User: What is the target, and where does the binder sit?

Reply: The target is a nucleotidyltransferase. The site is mostly helical, with an acidic stretch beside exposed hydrophobic and basic side chains. All structures and outcomes here are computed, not measured in an experiment.

User: Here is the target sequence: MPITTSDFVAHVLENEINRELLVRLPPLKLPQCVLTAGCLFQTLWNYRSGRSPNWGVKDYDIFYFDDRDLSWEAEDDVIQTVKQALGSLSDRMEIRNQARVHLWYPEKFGKPYPPLKRVEEGIDRYLISCTRVGIRVDDGSVYAPDGFDDMWNGVLRVNPANVQPDLFKRKCVDFLARWPWLSISD

The starting design is this 66-residue minibinder: RNFTEWEGQELYRRARALVTARNPGPFSGPEAALRRKRLRRLVEQFLDAGLTDPEAVIRAVLEALQ

A model of the two together, with the target as the first chain:
């Protein structure tokens, strides 16, 4: 059964950490700030599995996009500001300026990565299509270019915008260890 | 270079955390920004000099900032 954007948001908000992030991040005025990735779709998979909303959710990914200063110190200033605002919630928070990814991604993963122009382009490049999802913290709007059907049904499909078979398989194996009902599709 | 962008940034973040724990302050202002830029350059310099052990880099940076 397909779920609506409203249904998706309702499930995501059952995770109290997601709720707190969506309250505490907007006042920080991070450019193009988006809550994204595992903390969203894994909360949904936990609901489908009858588990608590944050069970097995290892990281909470917070993206922003600011290309005005690409230095290490500028990104770390943002990271420290966010962690200070989050207090005891700051454990497991991953804050990344999507304007900097092209500077480290090729050396780390051995694959080219273009300079991005907006935060959504970082989400567009996730390995698995159904994981391409984000919530813009300023207005609560959802970015989900693949919709929610594969996500709800647990279908792990290669994203044609980022085909890396070994990394895709590793990520799928990691997810299947926690949610064995997921399936890998051609 | 003797280090990747990722390696340098991660060591900078660790060194900054140790420095900031002793002297917390605002994240803005020209003096604070200049000191953080100096810290980044010191981390970069020791990595370029061939120190690859993170603990050695952090010790060298902390000593240089005294």
């Amino acid at each position: 059964m397909p779920i609506t954007t409203s249904d998706f948001v309702a499930h995501v908000l059952e995770n109290e950490i997601n709720r707190e992030l969506l309250v505490r991040l907007p006042p920080l005025k991070l450019p193009q700030c988006v809550l994204t990735a595992g903390c969203l779709f894994q909360t949904l998979w936990n609901y489908r599995s009858g588990r608590s909303p944050n069970w097995g959710v290892k990281d909470y990914d917070i993206f922003y996009f600011d290309d005005r200063d690409l230095s290490w110190e500028a990104e770390d200033d943002v990271i420290q500001t966010v962690k200070q605002a989050l207090g005891s919630l700051s454990d497991r928070m991953e804050i990344r300026n999507q304007a900097r990814v092209h500077l480290w991604y090729p050396e780390k993963f051995g694959k080219p990565y273009p300079p991005l122009k907006r935060v959504e382009e970082g989400i567009d490049r996730y390995l698995i299509s159904c994981t391409r999802v984000g919530i813009r913290v300023d207005d609560g709007s959802v970015y989900a270019p693949d919709g929610f059907d594969d996500m709800w049904n647990g279908v792990l499909r290669v994203n044609p915008a980022n085909v890396q078979p070994d990394l895709f398989k590793r990520k799928c194996v990691d997810f299947l260890a926690r949610w064995p009902w997921l399936s890998i599709s051609d | 270079r003797n280090f990747t962008e990722w390696e340098g940034q991660e060591l900078y973040r660790r060194a900054r955390a140790l420095v900031t724990a002793r002297n917390p302050g605002p994240f803005s202002g020209p003096e604070a920004a200049l000191r953080r830029k100096r810290l980044r350059r010191l981390v970069e310099q020791f990595l370029d000099a061939g120190l690859t052990d993170p603990e050695a880099v952090i010790r060298a940076v902390l000593e240089a900032l005294q």

The first candidate is F27V. The binder's loop residue F27 rests against the target's Q80. What happens?

Reply: It is less likely to bind, by the model, and cannot be placed reliably. Valine may be too short to replace the ring's contact. The starting design stays.

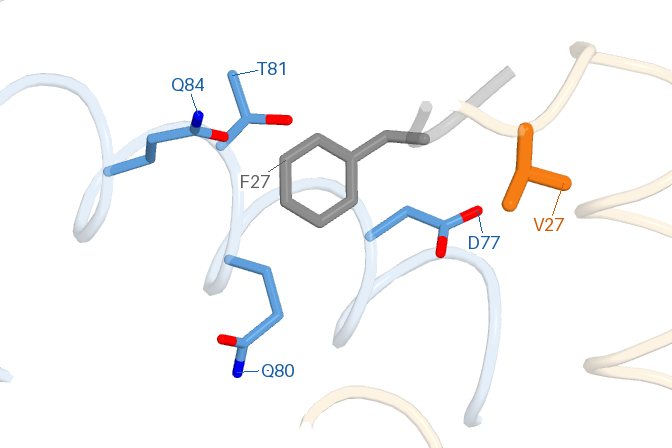
F27V laid onto the earlier pose near target D77, Q80, T81 and Q84, with the old side chain gray, the new one orange and target residues blue. Throughout, dashed lines are the polar contacts of just the one model drawn; only those that persist from model to model count as bonds in the text.

User: What about A33K with R36K, in the binder's second helix? A33 has no regular contact, while R36 forms a salt bridge with the target's D77.

Reply: The calculation favors the pair, which becomes the best design so far. K36 keeps the bridge and also reaches the target's E73, while K33 makes no lasting contact. Lysine may fit this acidic patch better, though neither edit is tested alone.

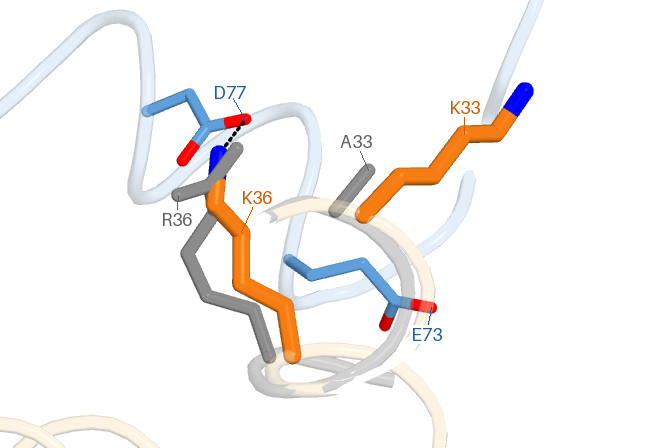
R36K and A33K, with target E73 and D77.

User: Next is K37R, where the lysine only grazes the target's E73.

Reply: It is expected to make little difference and is not kept. Arginine has the same charge and the same marginal contact.

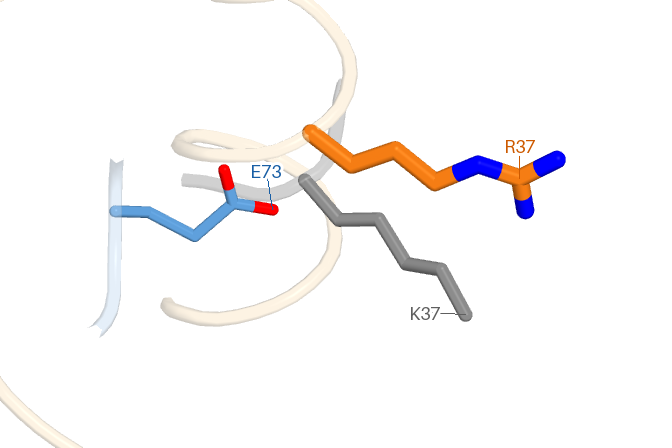
K37R, with target E73.

User: And Q9F, in the first helix? Q9 lies against the target's W72 and hydrogen-bonds to its E75 and R100.

Reply: This is expected to be a stronger binder and carries forward. F9 contacts the target's W72, E75, D76 and I79. Burying a ring there probably outweighs the lost hydrogen bonds and a lost packing contact between binder R40 and target E73.

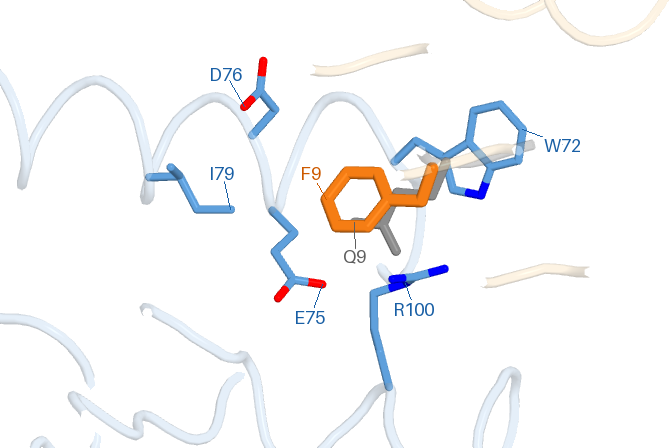
Q9F, with target W72, E75, D76, I79 and R100.

User: Now E5R with F9L, which replaces that ring. E5 forms a salt bridge with the target's R100, hydrogen-bonds to its W72 and, through backbone, E107, and touches its L103 and W104.

Reply: The pair is strongly disfavored by the calculation and is dropped. No dependable pose emerges. Arginine would bring a like charge to R100, and leucine offers less surface, so either could be responsible.

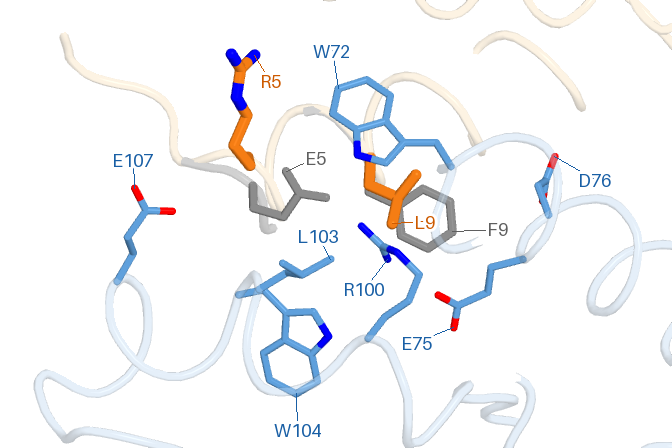
E5R and F9L laid onto the earlier pose, with target W72, E75, D76, R100, L103, W104 and E107.

User: How about T4S with G8R? T4, in the opening loop, touches the target's E107, and G8 just brushes its W72.

Reply: These are expected to hurt badly, so neither stays. The binder's placement becomes uncertain. Arginine may crowd W72 where glycine leaves room, though serine's missing methyl group could also matter.

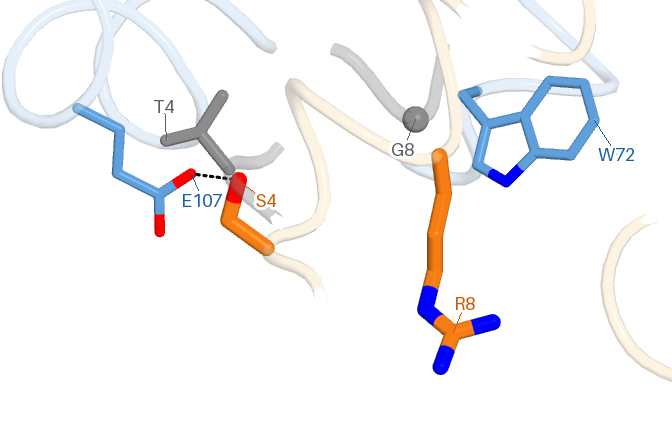
T4S and G8R, with target W72 and E107.

User: What if T4K alone replaces that threonine beside the target's E107?

Reply: The model makes it less likely to bind, and T4 stays. K4 and the binder's W6 make backbone hydrogen bonds to E107, but no salt bridge forms at position 4. Threonine's close fit may matter more than a complementary charge.

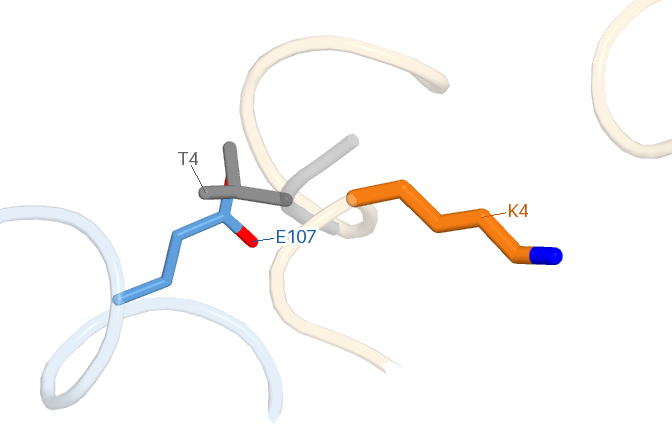
T4K, with target E107.

User: Consider R40E with V43I. Both original residues touch the target's W72, and R40 forms a salt bridge with its E73.

Reply: A much weaker binder is expected, and both edits are discarded. The model finds no reliable arrangement. Glutamate probably repels E73, and isoleucine's extra bulk may contribute.

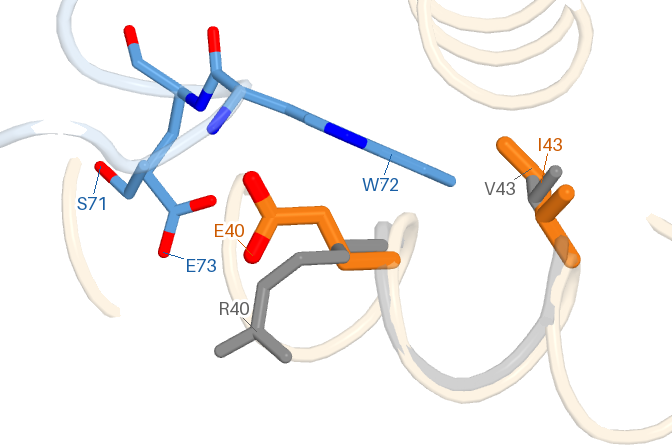
R40E and V43I laid onto the earlier pose, with target S71, W72 and E73.

User: What of P26Y with K37R? The loop proline has no consistent contact, and K37 skims the target's E73.

Reply: Together they are expected to help, giving a new best design so far. Y26 makes no lasting contact and R37 remains marginal, but binder R16 gains a hydrogen bond to the backbone of target E73, and binder R40 settles against E73 again. Since K37R was neutral earlier, P26Y may act indirectly, but it is not tested alone.

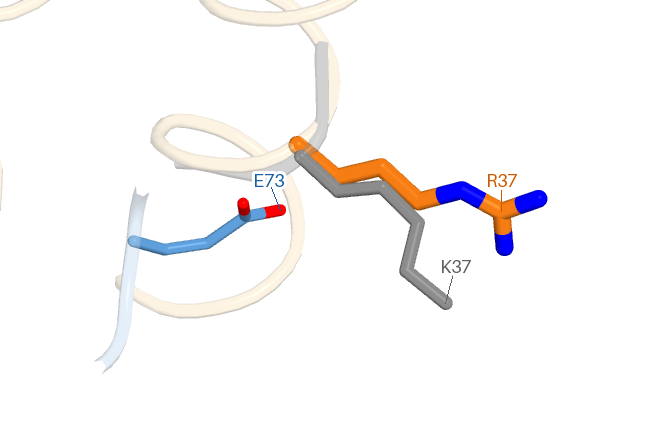
K37R, with target E73.

User: Then T4N with K36R? T4 touches the target's E107, while K36 touches its E73 and pairs with its D77.

Reply: By the model, this candidate is far less likely to bind, and it is set aside. Both positions keep their contacts. Binder R16 loses its hydrogen bond to target E73, while binder R13 gains a salt bridge to target D76. These small shifts do not explain so large a drop.

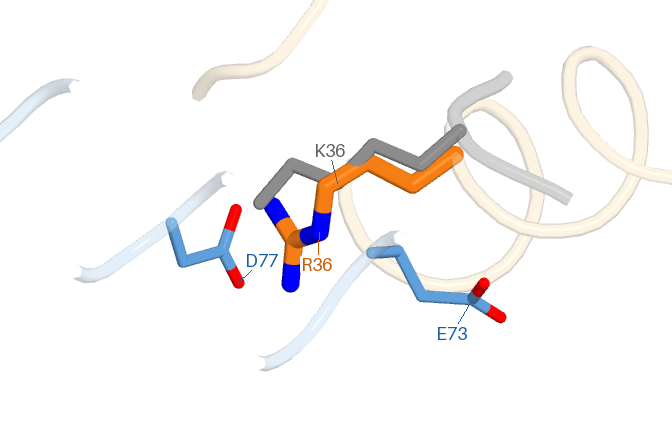
K36R, with target E73 and D77.

User: How does T4Y with F9S fare? T4 meets the target's E107, and F9 covers its W72, E75 and I79.

Reply: The calculation heavily disfavors it, so the best design so far stands. S9 touches only W72, and Y4 hardly reaches W72 or E107. Binder residues W6 and E7 gain backbone hydrogen bonds to E107, but R1 loses its salt bridge there, and F3 and E5 lose packing against W72. Reduced burial of that tryptophan is a plausible cause.

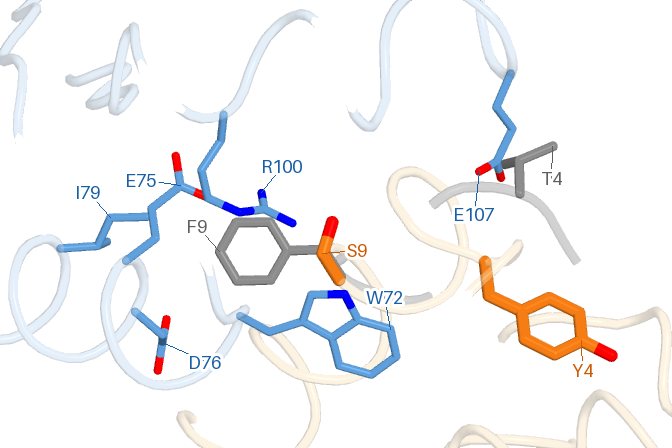
F9S and T4Y, with target W72, E75, D76, I79, R100 and E107.

User: Next come E5Q and Y12F. E5 holds the salt bridge to the target's R100, and Y12 lies across its W72, E73 and D76.

Reply: They are expected to hurt greatly and are not kept. F12 retains tyrosine's contacts. Q5 keeps its hydrogen bonds but loses the R100 bridge and its packing against W72. Binder R13 and R16 shift as they do with T4N and K36R. The missing negative charge is the likeliest cause, though tyrosine's hydroxyl may count too.

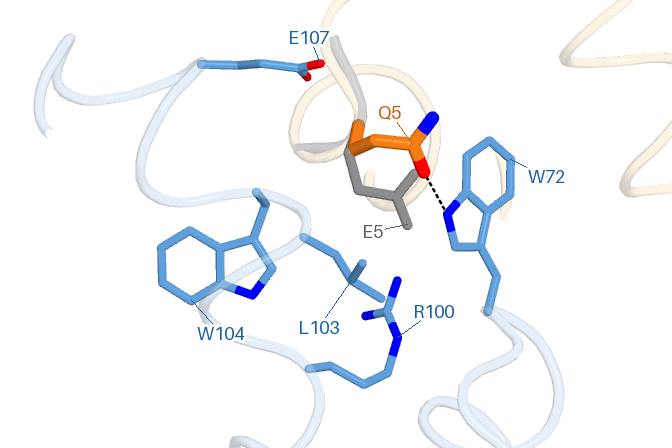
E5Q, with target W72, R100, L103, W104 and E107.

User: And F9K with Y12N? Both rings sit against the target's W72 and nearby residues.

Reply: This is expected to be a far weaker binder and is dropped. Its position on the target is unresolved. Two polar replacements probably strip away much of the hydrophobic contact.

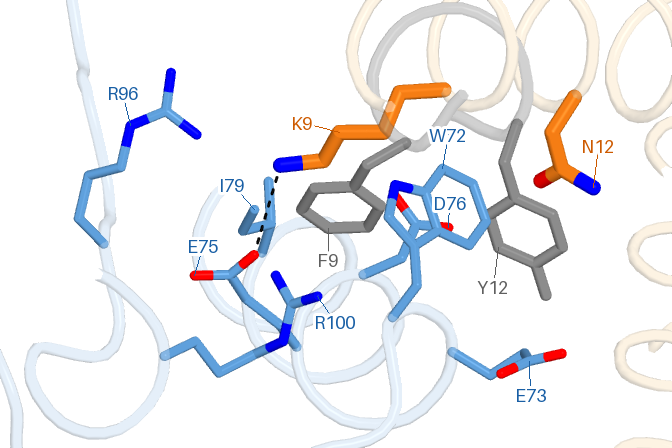
F9K and Y12N, with target W72, E73, E75, D76, I79, R96 and R100.

User: What about F3W with W6M? F3 touches the target's W72, and W6 its R96, W104 and K108.

Reply: The pair is more likely to bind, by the model, and becomes the best design so far. W3 stays against W72, M6 touches only W104, and binder R13 gains a salt bridge with target D76. A larger ring at 3 or a more flexible side chain at 6 may improve the fit, but their effects cannot be separated.

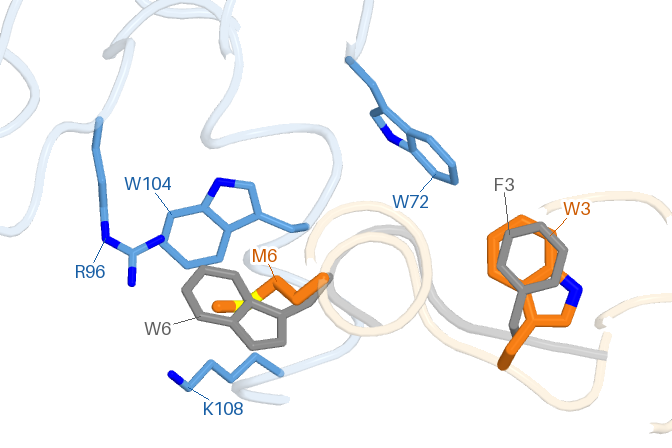
W6M and F3W, with target W72, R96, W104 and K108.

User: Now R37I with E44D. R37 brushes the target's E73, and E44 leans on its W72.

Reply: The calculation disfavors this candidate, so it is not adopted. I37 remains marginal, the shorter D44 scarcely reaches W72, and binder R40 loses its salt bridge to E73. Those losses may account for the result.

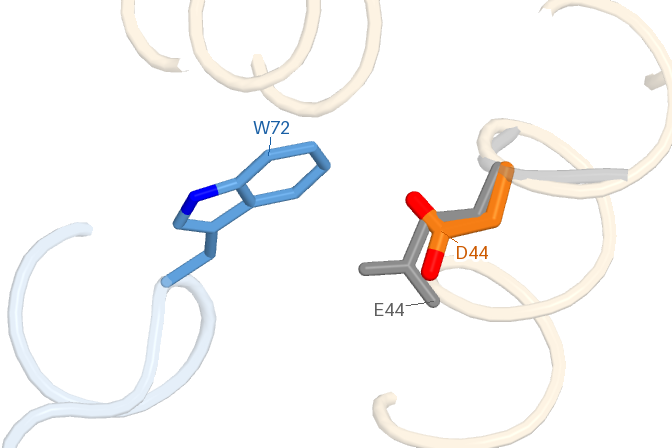
E44D, with target W72.

User: And G8Y with E44W? G8 grazes the target's W72, while E44 rests against it.

Reply: The model rates this as much less likely to bind, and neither edit stays. It yields no trustworthy pose. Two large rings may overcrowd W72.

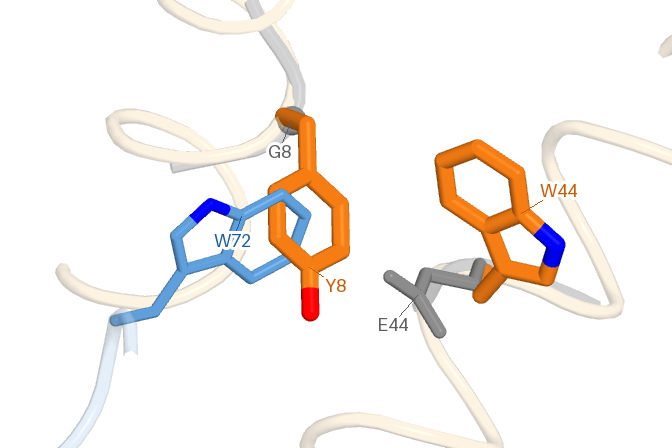
G8Y and E44W laid onto the earlier pose, with target W72.

User: Which design is best overall?

Reply: The one carrying F3W, W6M, Q9F, P26Y, A33K, R36K and K37R. Its interface is confidently predicted, and it is expected to be a much stronger binder than the start.

Its sequence is: RNWTEMEGFELYRRARALVTARNPGYFSGPEAKLRKRRLRRLVEQFLDAGLTDPEAVIRAVLEALQ

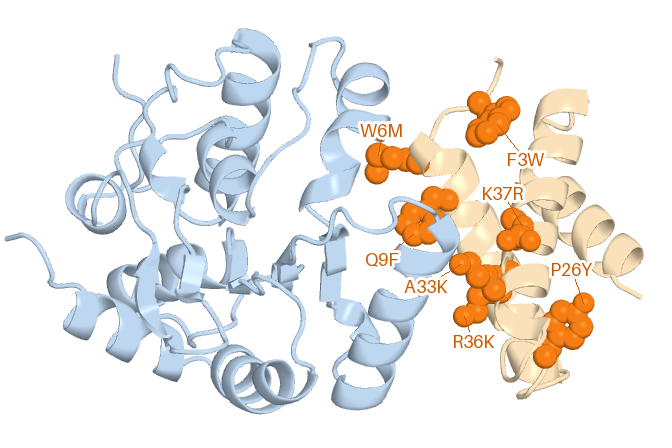
The final complex, with the target pale blue, the binder pale orange and side chains that differ from the start as orange spheres.

User: So what does this target want from a binder?

Reply: The predictions favor surrounding the target's W72 with aromatic rings at binder positions 3, 9 and 12, supported by V43 and E44. Phenylalanine at 9 has the clearest evidence. They also favor an acidic residue at 5 facing the target's R100, threonine at 4 beside its E107, and methionine at 6, paired with W3, against its W104. Positive side chains at binder positions 13, 16, 36 and 40 complement the target's E73, D76 and D77.

Avoid bulk at 8, loss of the negative charge at 5, an acid at 40, and removal of the rings at 9, 12 or 27. Apart from position 27, these cautions come from paired edits, so the blame on any one position is an inference.